# Minibinder substitutions against an acyl carrier protein

The target was acyl carrier protein from the Pseudomonas syringae group.

Target sequence: MDRVAIRQSVFDELGIILVDKSEIREKATFDDLVLDNHDIERLFSVLGKKFKLEFPNDMKAKPTTLAMVIDMILFRRGTVGGQ

Starting binder sequence: SELDELLEELEEVIDEGIEEIGKLEDDEEIAEKADELAERFMPLYERAKRLSPEDAERIYEAFKARVRKALAAGEITLDKAKAVIEAGERKVNQ

Modelled complex:
Amino acid sequence: MDRVAIRQSVFDELGIILVDKSEIREKATFDDLVLDNHDIERLFSVLGKKFKLEFPNDMKAKPTTLAMVIDMILFRRGTVGGQ
Amino acid sequence: SELDELLEELEEVIDEGIEEIGKLEDDEEIAEKADELAERFMPLYERAKRLSPEDAERIYEAFKARVRKALAAGEITLDKAKAVIEAGERKVNQ
């Protein structure tokens, strides 16, 4: 699974949470999207199940960008799946 | 339906709160008005919860969605939207 597919998956899950996709972009932080802690935990719960990953708690902080989430998934799936 | 009536009441409450908060520049006034808006939201959330947990969740998500829409439309700044969402989260978690 390449980065474009991972990004699309992350954006799709955020679209469900936010109902409105208007500000979803890679540079956006969780703060920029006005996600509360409930939304953030739900996002990582769903992504963890989808990608079979566990995310460190420091990734669940409000300054985290969507690019950081996408790159974390890509890195971990890349190292497991042989790059 | 009763949920549809609650959603209409919610929209009115949020629209009024957004208009009031949008005029403010002082952080303490913004925090106070955000807390007041969250307090006005809570009776609707509780009425929805008596219908079902799913209806309460829909009211809570609608509350957050309307605030995010106001931010995207430029009606409030990011700091104001965060204050309102955080106040709502505190009330729901109590």

All structures and effects on binding described here were predicted by computation, not measured in a laboratory.

## Helix 4 and the target's Asp31 to Asp36 stretch

The first candidate carried p.Lys82Met in binder helix 4, where the lysine lay against target Asp31 and formed a salt bridge with it. With methionine introduced, predicted affinity fell, and the starting design was kept. The binder could not be placed reliably, probably because methionine offered similar length without the positive charge.

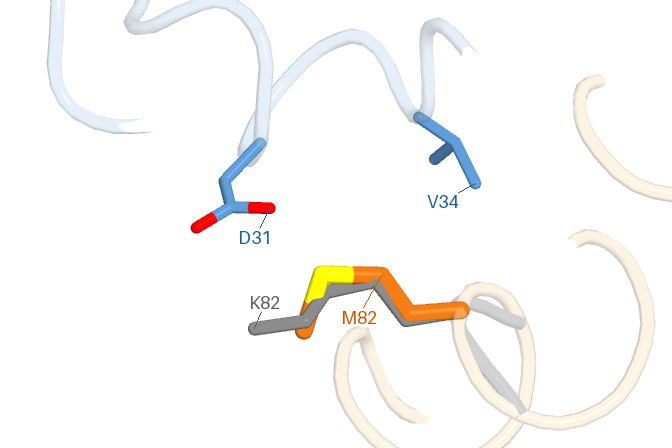
Binder p.Lys82Met overlaid on the earlier pose near target Asp31 and Val34, with the old side chain gray, the new one orange and target residues blue. Only one of the repeated predictions is pictured each time, with dashes for its possible hydrogen bonds; the text goes by what most predictions agree on, which may be fewer bonds.

Next, p.Leu78Ala shortened a helix 4 side chain that rested on target Asp32. This made the binder bind worse in the prediction, and leucine stayed. No dependable complex emerged, suggesting that alanine was too short to maintain the packing.

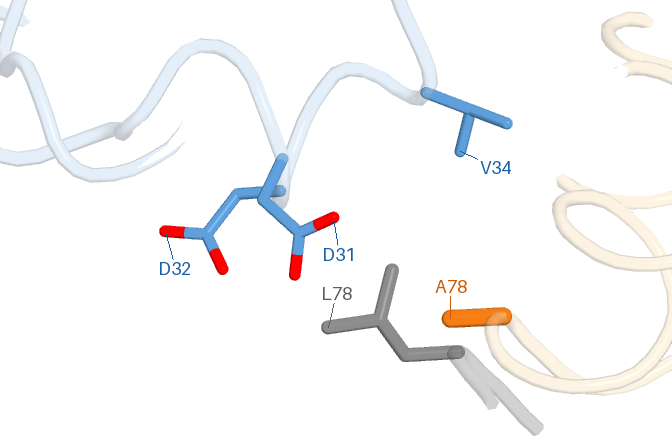
Binder p.Leu78Ala near target Asp31, Asp32 and Val34.

In the same helix, p.Ile85Val trimmed a residue touching target Val34 and Asp36. The predicted outcome was a large gain, making this the best design so far. Valine kept only the Val34 contact. A smaller branched side chain may have let the helix settle more comfortably against the target loop.

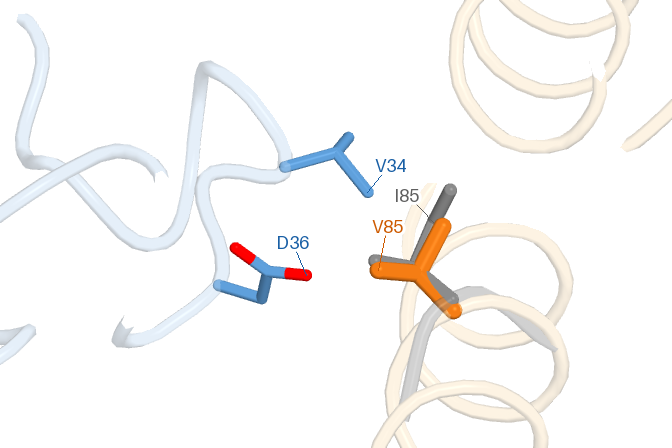
Binder p.Ile85Val near target Val34 and Asp36.

## Helices 3 and 4 across the acidic surface

With Val85 carried forward, p.Ala72Ile enlarged a binder helix 3 residue that had no consistent target contact. The modelled interface became weaker, so alanine stayed. Isoleucine reached target Glu23, but that added contact did not explain the loss.

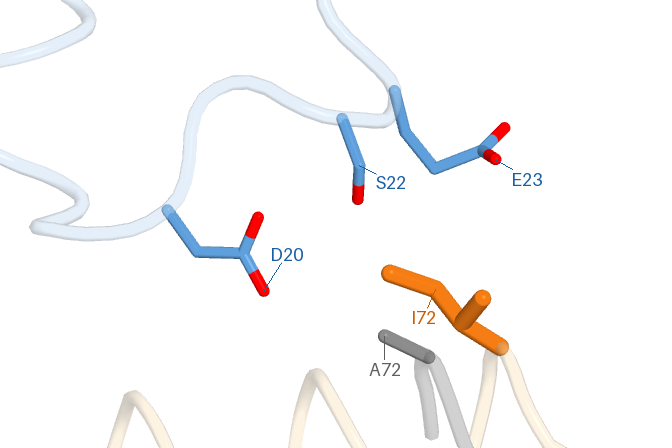
Binder p.Ala72Ile near target Asp20, Ser22 and Glu23.

The substitution p.Glu89Gln neutralized a helix 4 glutamate that touched target Asn37 and the similarly charged Asp36, and hydrogen-bonded to the Asn37 backbone. The binder ended up with worse predicted binding, and the candidate was dropped. Glutamine retained only the Asp36 contact, so losing Asn37 may have outweighed any relief from repulsion.

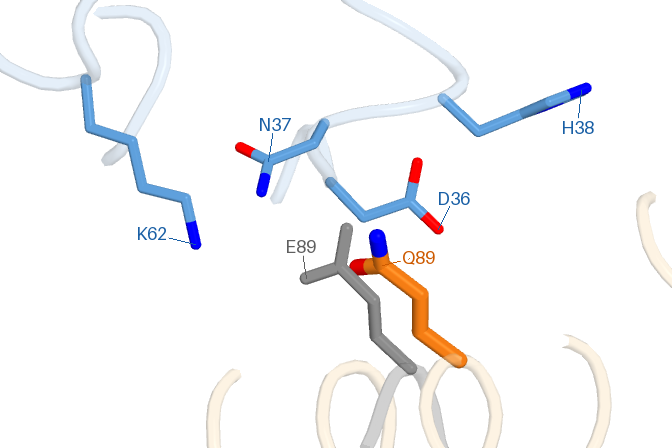
Binder p.Glu89Gln near target Asp36, Asn37, His38 and Lys62.

Then p.Lys82Met was tried on the Val85 design, where the lysine still paired with target Asp31. Computed affinity fell sharply, and lysine was retained. The placement was again uncertain, consistent with a need for the salt bridge.

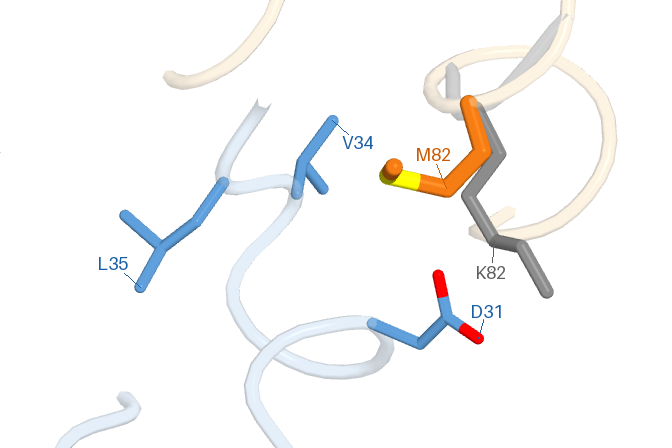
Binder p.Lys82Met overlaid on the earlier pose near target Asp31, Val34 and Leu35.

One candidate combined p.Arg68Trp, p.Glu86Lys and p.Glu89Tyr. In helix 3, Arg68 had touched target Leu18, hydrogen-bonded to the Val34 backbone and formed a salt bridge with Asp39. In helix 4, Glu86 had sat near target Asp31, and Glu89 against Asp36 and Asn37. Together the substitutions made predicted binding far worse, and none was kept. No reliable complex was obtained. Losing arginine's charge and hydrogen bonding was a plausible cause, but its effect was not isolated.

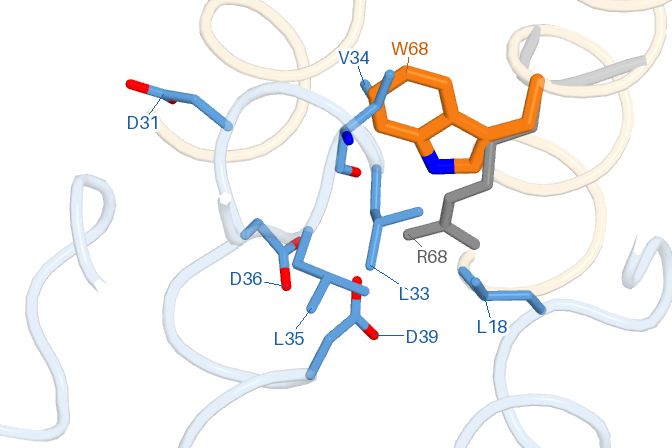
Binder p.Arg68Trp overlaid on the earlier pose near target Leu18, Val34 and Asp39.

Another combined p.Tyr60Arg and p.Glu61Gln in helix 3 with p.Glu86Asp in helix 4. Binder Tyr60 had hydrogen-bonded to target Asp36, Glu61 had paired with target Arg42, and Glu86 had lain near the like charge of target Asp31. Against the best design so far, the computed outcome was a large loss, and the set was discarded. The binder had no convincing placement. The two helix 3 interactions may have mattered, though no single substitution could be blamed.

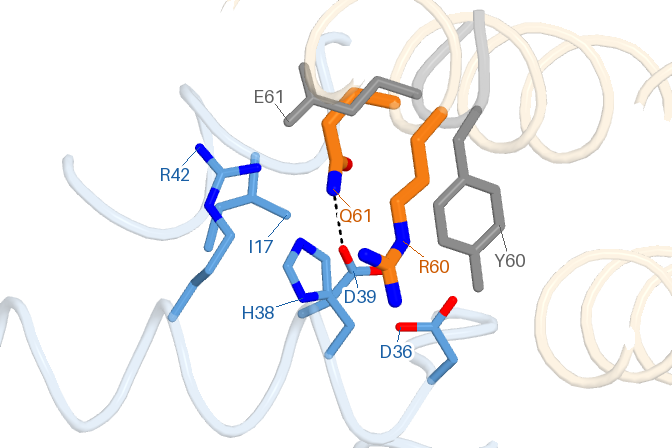
Binder p.Glu61Gln and p.Tyr60Arg near target Asp36, His38, Asp39 and Arg42.

The next candidate joined p.Leu71Lys in helix 3 with p.Ala72Ile and p.Glu89Gln. Binder Leu71 had only grazed target Val34, Ala72 had lacked a steady partner, and Glu89 had contacted target Asp36 and Asn37. Under these substitutions the modelled interface became stronger, and all three were carried forward.

Binder Lys71 lay against target Glu23, formed a salt bridge with it and hydrogen-bonded to the target's Asp32 backbone. Ile72 touched target Asp20 and Glu23, while Gln89 touched target Asp36. Since the latter two substitutions had each fared worse alone, the lysine's fit to this acidic patch probably tipped the balance, either by itself or in cooperation with them.

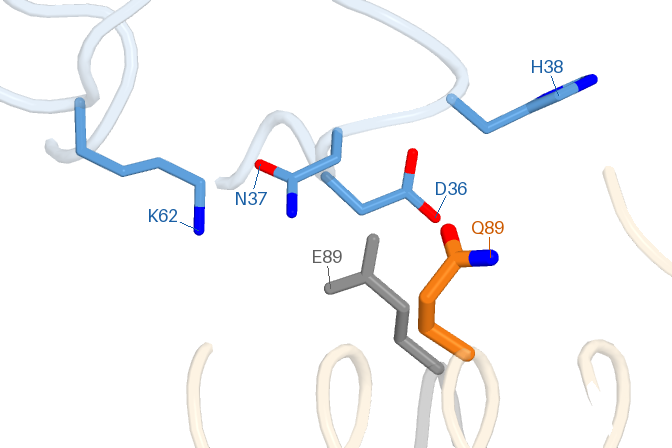
Binder p.Glu89Gln near target Asp36, Asn37, His38 and Lys62.

On this new background, p.Lys82Met again replaced the partner of target Asp31. The binder ended up binding far worse in the prediction, so lysine stayed. No trustworthy placement emerged, suggesting that the added charge at binder position 71 could not stand in for this one.

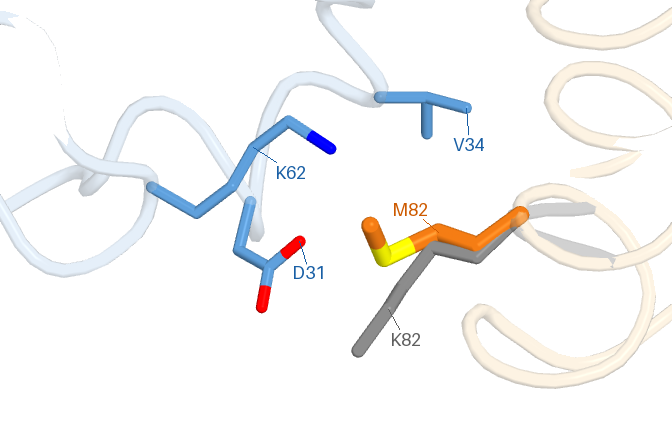
Binder p.Lys82Met overlaid on the earlier pose near target Asp31, Val34 and Lys62.

## The target's His38 edge and the binder scaffold

The substitution p.Tyr60Leu removed the binder hydroxyl group at a position that hydrogen-bonded to target Asp36. Predicted affinity held about steady, and tyrosine was kept. Leucine made no lasting contact, and binder Lys64 stopped packing against Asp36. Meanwhile, binder Glu86 gained a salt bridge to target Lys62 and Gln89 reached target His38, which may have compensated.

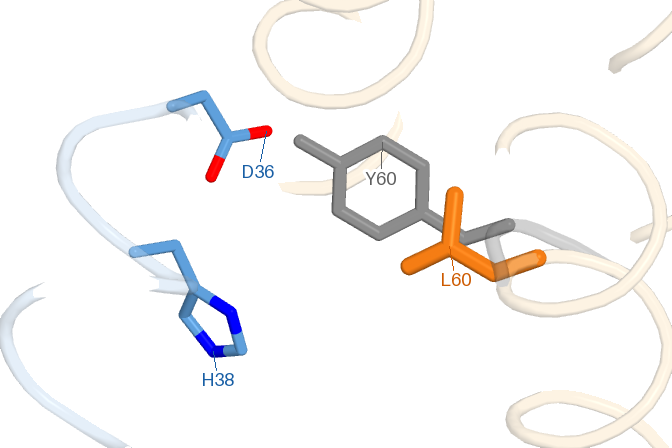
Binder p.Tyr60Leu near target Asp36 and His38.

In helix 1, p.Val13Ile enlarged a residue away from the interface. It made little difference to expected binding and was not adopted. Isoleucine did not engage the target either, which probably explained the result.

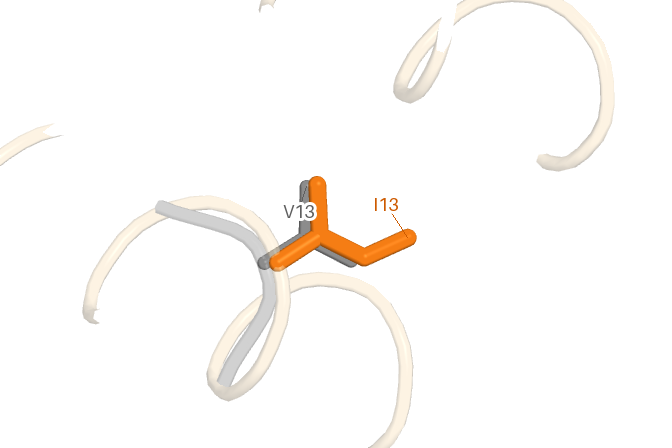
Binder p.Val13Ile, with no target residue close enough to draw.

Near the end of helix 4, p.Asn93Asp put a negative charge on a residue with no regular target partner. The predicted outcome was a gain, giving a new best design so far. Asp93 hydrogen-bonded to target His38, while binder Tyr60 gained packing against His38 and Gln89 against target Asn37. The carboxylate, a good hydrogen-bond acceptor, may have steadied this whole edge.

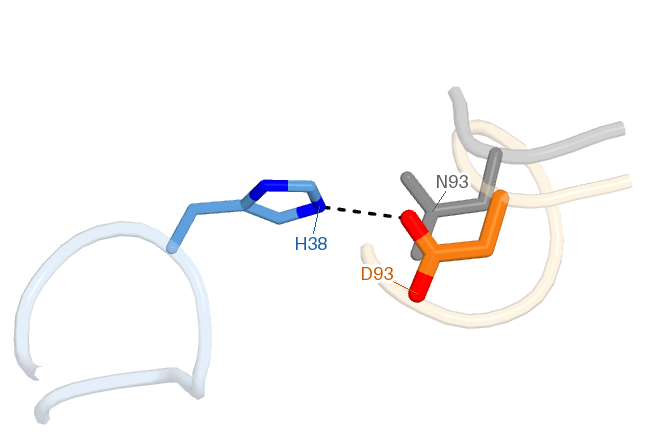
Binder p.Asn93Asp near target His38.

## Helix 4 against target Asp32 and Val34

With Asp93 in place, p.Ala81Phe replaced a small helix 4 side chain that sat against target Val34. The computed interface became much weaker, and alanine was retained. The complex could not be modelled with confidence, probably because there was no room for an aromatic ring.

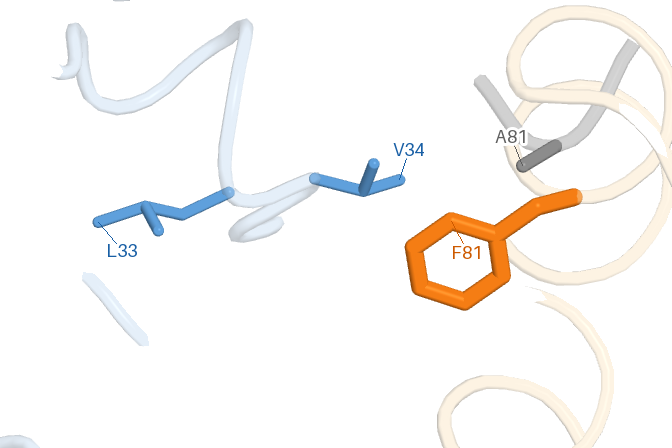
Binder p.Ala81Phe near target Leu33 and Val34.

Next, p.Leu78Pro replaced the leucine resting on target Asp32. The binder ended up with poorer predicted binding, so leucine stayed. Proline had no steady contact, and binder Lys71 shifted its packing from target Glu23 to Val34. New salt bridges from binder Glu57 and Glu86 to target Arg42 and Lys62, respectively, did not make up the difference. As with alanine, lost reach was a likely cause, and proline may also have disturbed the helix.

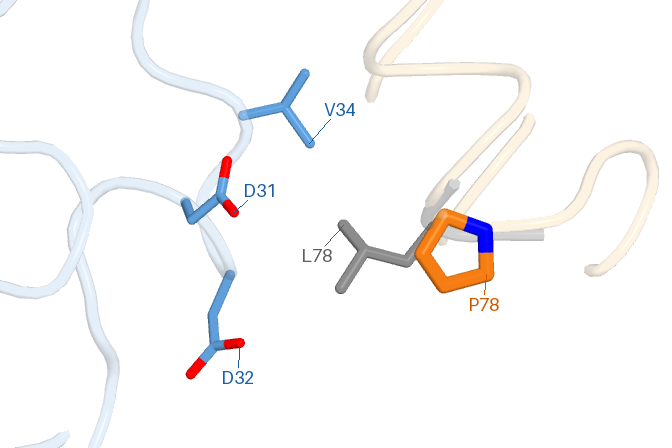
Binder p.Leu78Pro near target Asp31, Asp32 and Val34.

## Polar contacts around target Asp36

One candidate made three helix 3 substitutions: p.Tyr60Gln, p.Arg68Lys and p.Lys71Ala. Tyr60 had engaged target Asp36 and His38; Arg68, target Leu18, Val34 and Asp39; and Lys71, target Glu23 and Asp32. With these introduced, predicted affinity fell steeply, and none was adopted. No reliable binding arrangement was found. Alanine could not form a salt bridge and lysine lacked arginine's broad hydrogen-bonding group, but the individual effects could not be separated.

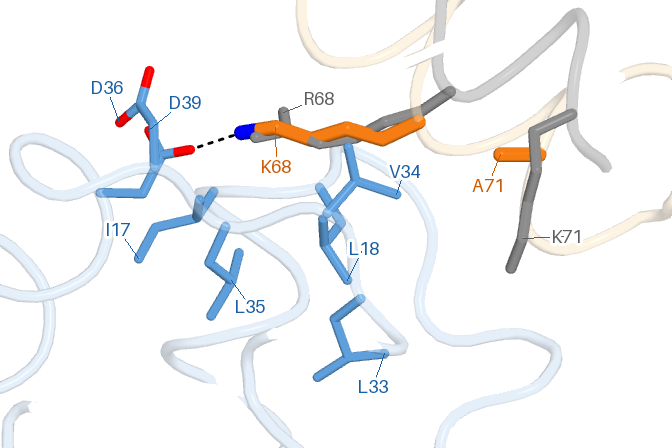
Binder p.Arg68Lys and p.Lys71Ala near target Leu18, Val34, Asp36 and Asp39.

Alone, p.Tyr60Ser shortened the residue that hydrogen-bonded to target Asp36 and leaned on His38. It made modelled binding worse and was dropped. Serine held no target contact, binder Gln89 lost its packing against target Asn37, and Asp93 lost its bond to target His38. Since leucine had been tolerated on an earlier background, bulk may have mattered more here than a hydroxyl group.

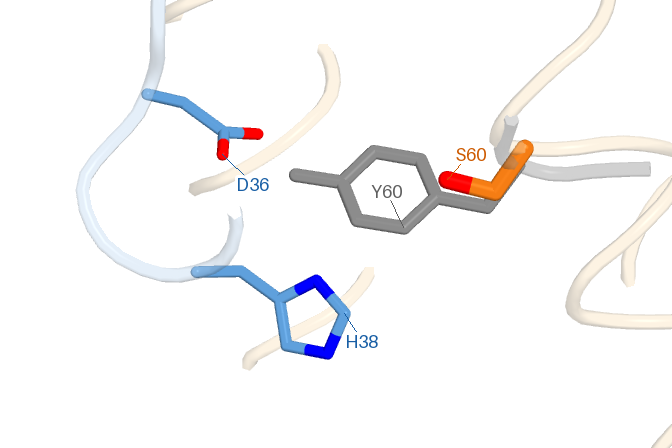
Binder p.Tyr60Ser near target Asp36 and His38.

In helix 4, p.Gln89Arg replaced a glutamine that touched target Asp36 and Asn37 and hydrogen-bonded to the Asn37 backbone. Relative to the best design so far, the predicted outcome was a loss, and glutamine stayed. Arginine formed a salt bridge with Asp36 and touched it and target His38, but gave up Asn37. Binder Tyr60 lost its packing against His38, as did binder Lys64 and Val85 against Asp36. The longer side chain apparently disrupted more than its charge repaid.

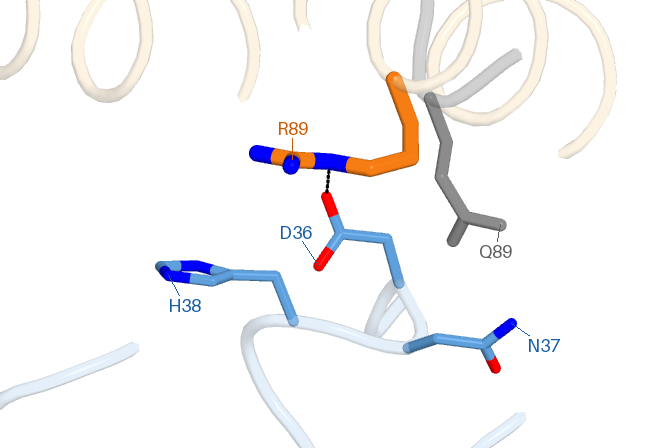
Binder p.Gln89Arg near target Asp36, Asn37 and His38.

## The whole interface

The best design overall carried p.Leu71Lys, p.Ala72Ile, p.Ile85Val, p.Glu89Gln and p.Asn93Asp. It was predicted to bind far better than the starting design, with a confidently modelled interface.

Final binder sequence: SELDELLEELEEVIDEGIEEIGKLEDDEEIAEKADELAERFMPLYERAKRLSPEDAERIYEAFKARVRKAKIAGEITLDKAKAVVEAGQRKVDQ

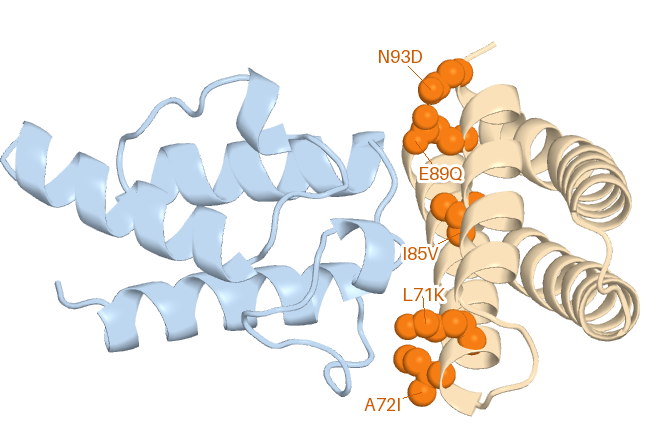
The final complex, with the target pale blue, the binder pale orange and side chains that differ from the start shown as orange spheres.

The predictions favored positive binder side chains aligned with particular target carboxylates: Lys82 with Asp31, Lys71 with Glu23, Arg68 with Asp39, and Lys64 with Asp36 and Asp39. The evidence was clearest for Lys82, since positions 68 and 71 changed only in combinations and 64 was never varied.

Against target Val34, they favored small nonpolar residues, Ala81 and Val85, with the longer Leu78 reaching target Asp32. Along target Asp36 to His38, they favored a bulky residue at binder position 60, a hydrogen-bond acceptor such as aspartate at 93, and a side chain at 89 able to bond to the target's Asn37 backbone. Binder Ile72 and Gln89 were favored only as a set with Lys71.

The changes to avoid, by these predictions, were neutralizing binder position 82, shortening 78, placing a large ring at 81, shrinking 60 to serine, and adding a salt bridge at 89 at the expense of neighboring contacts.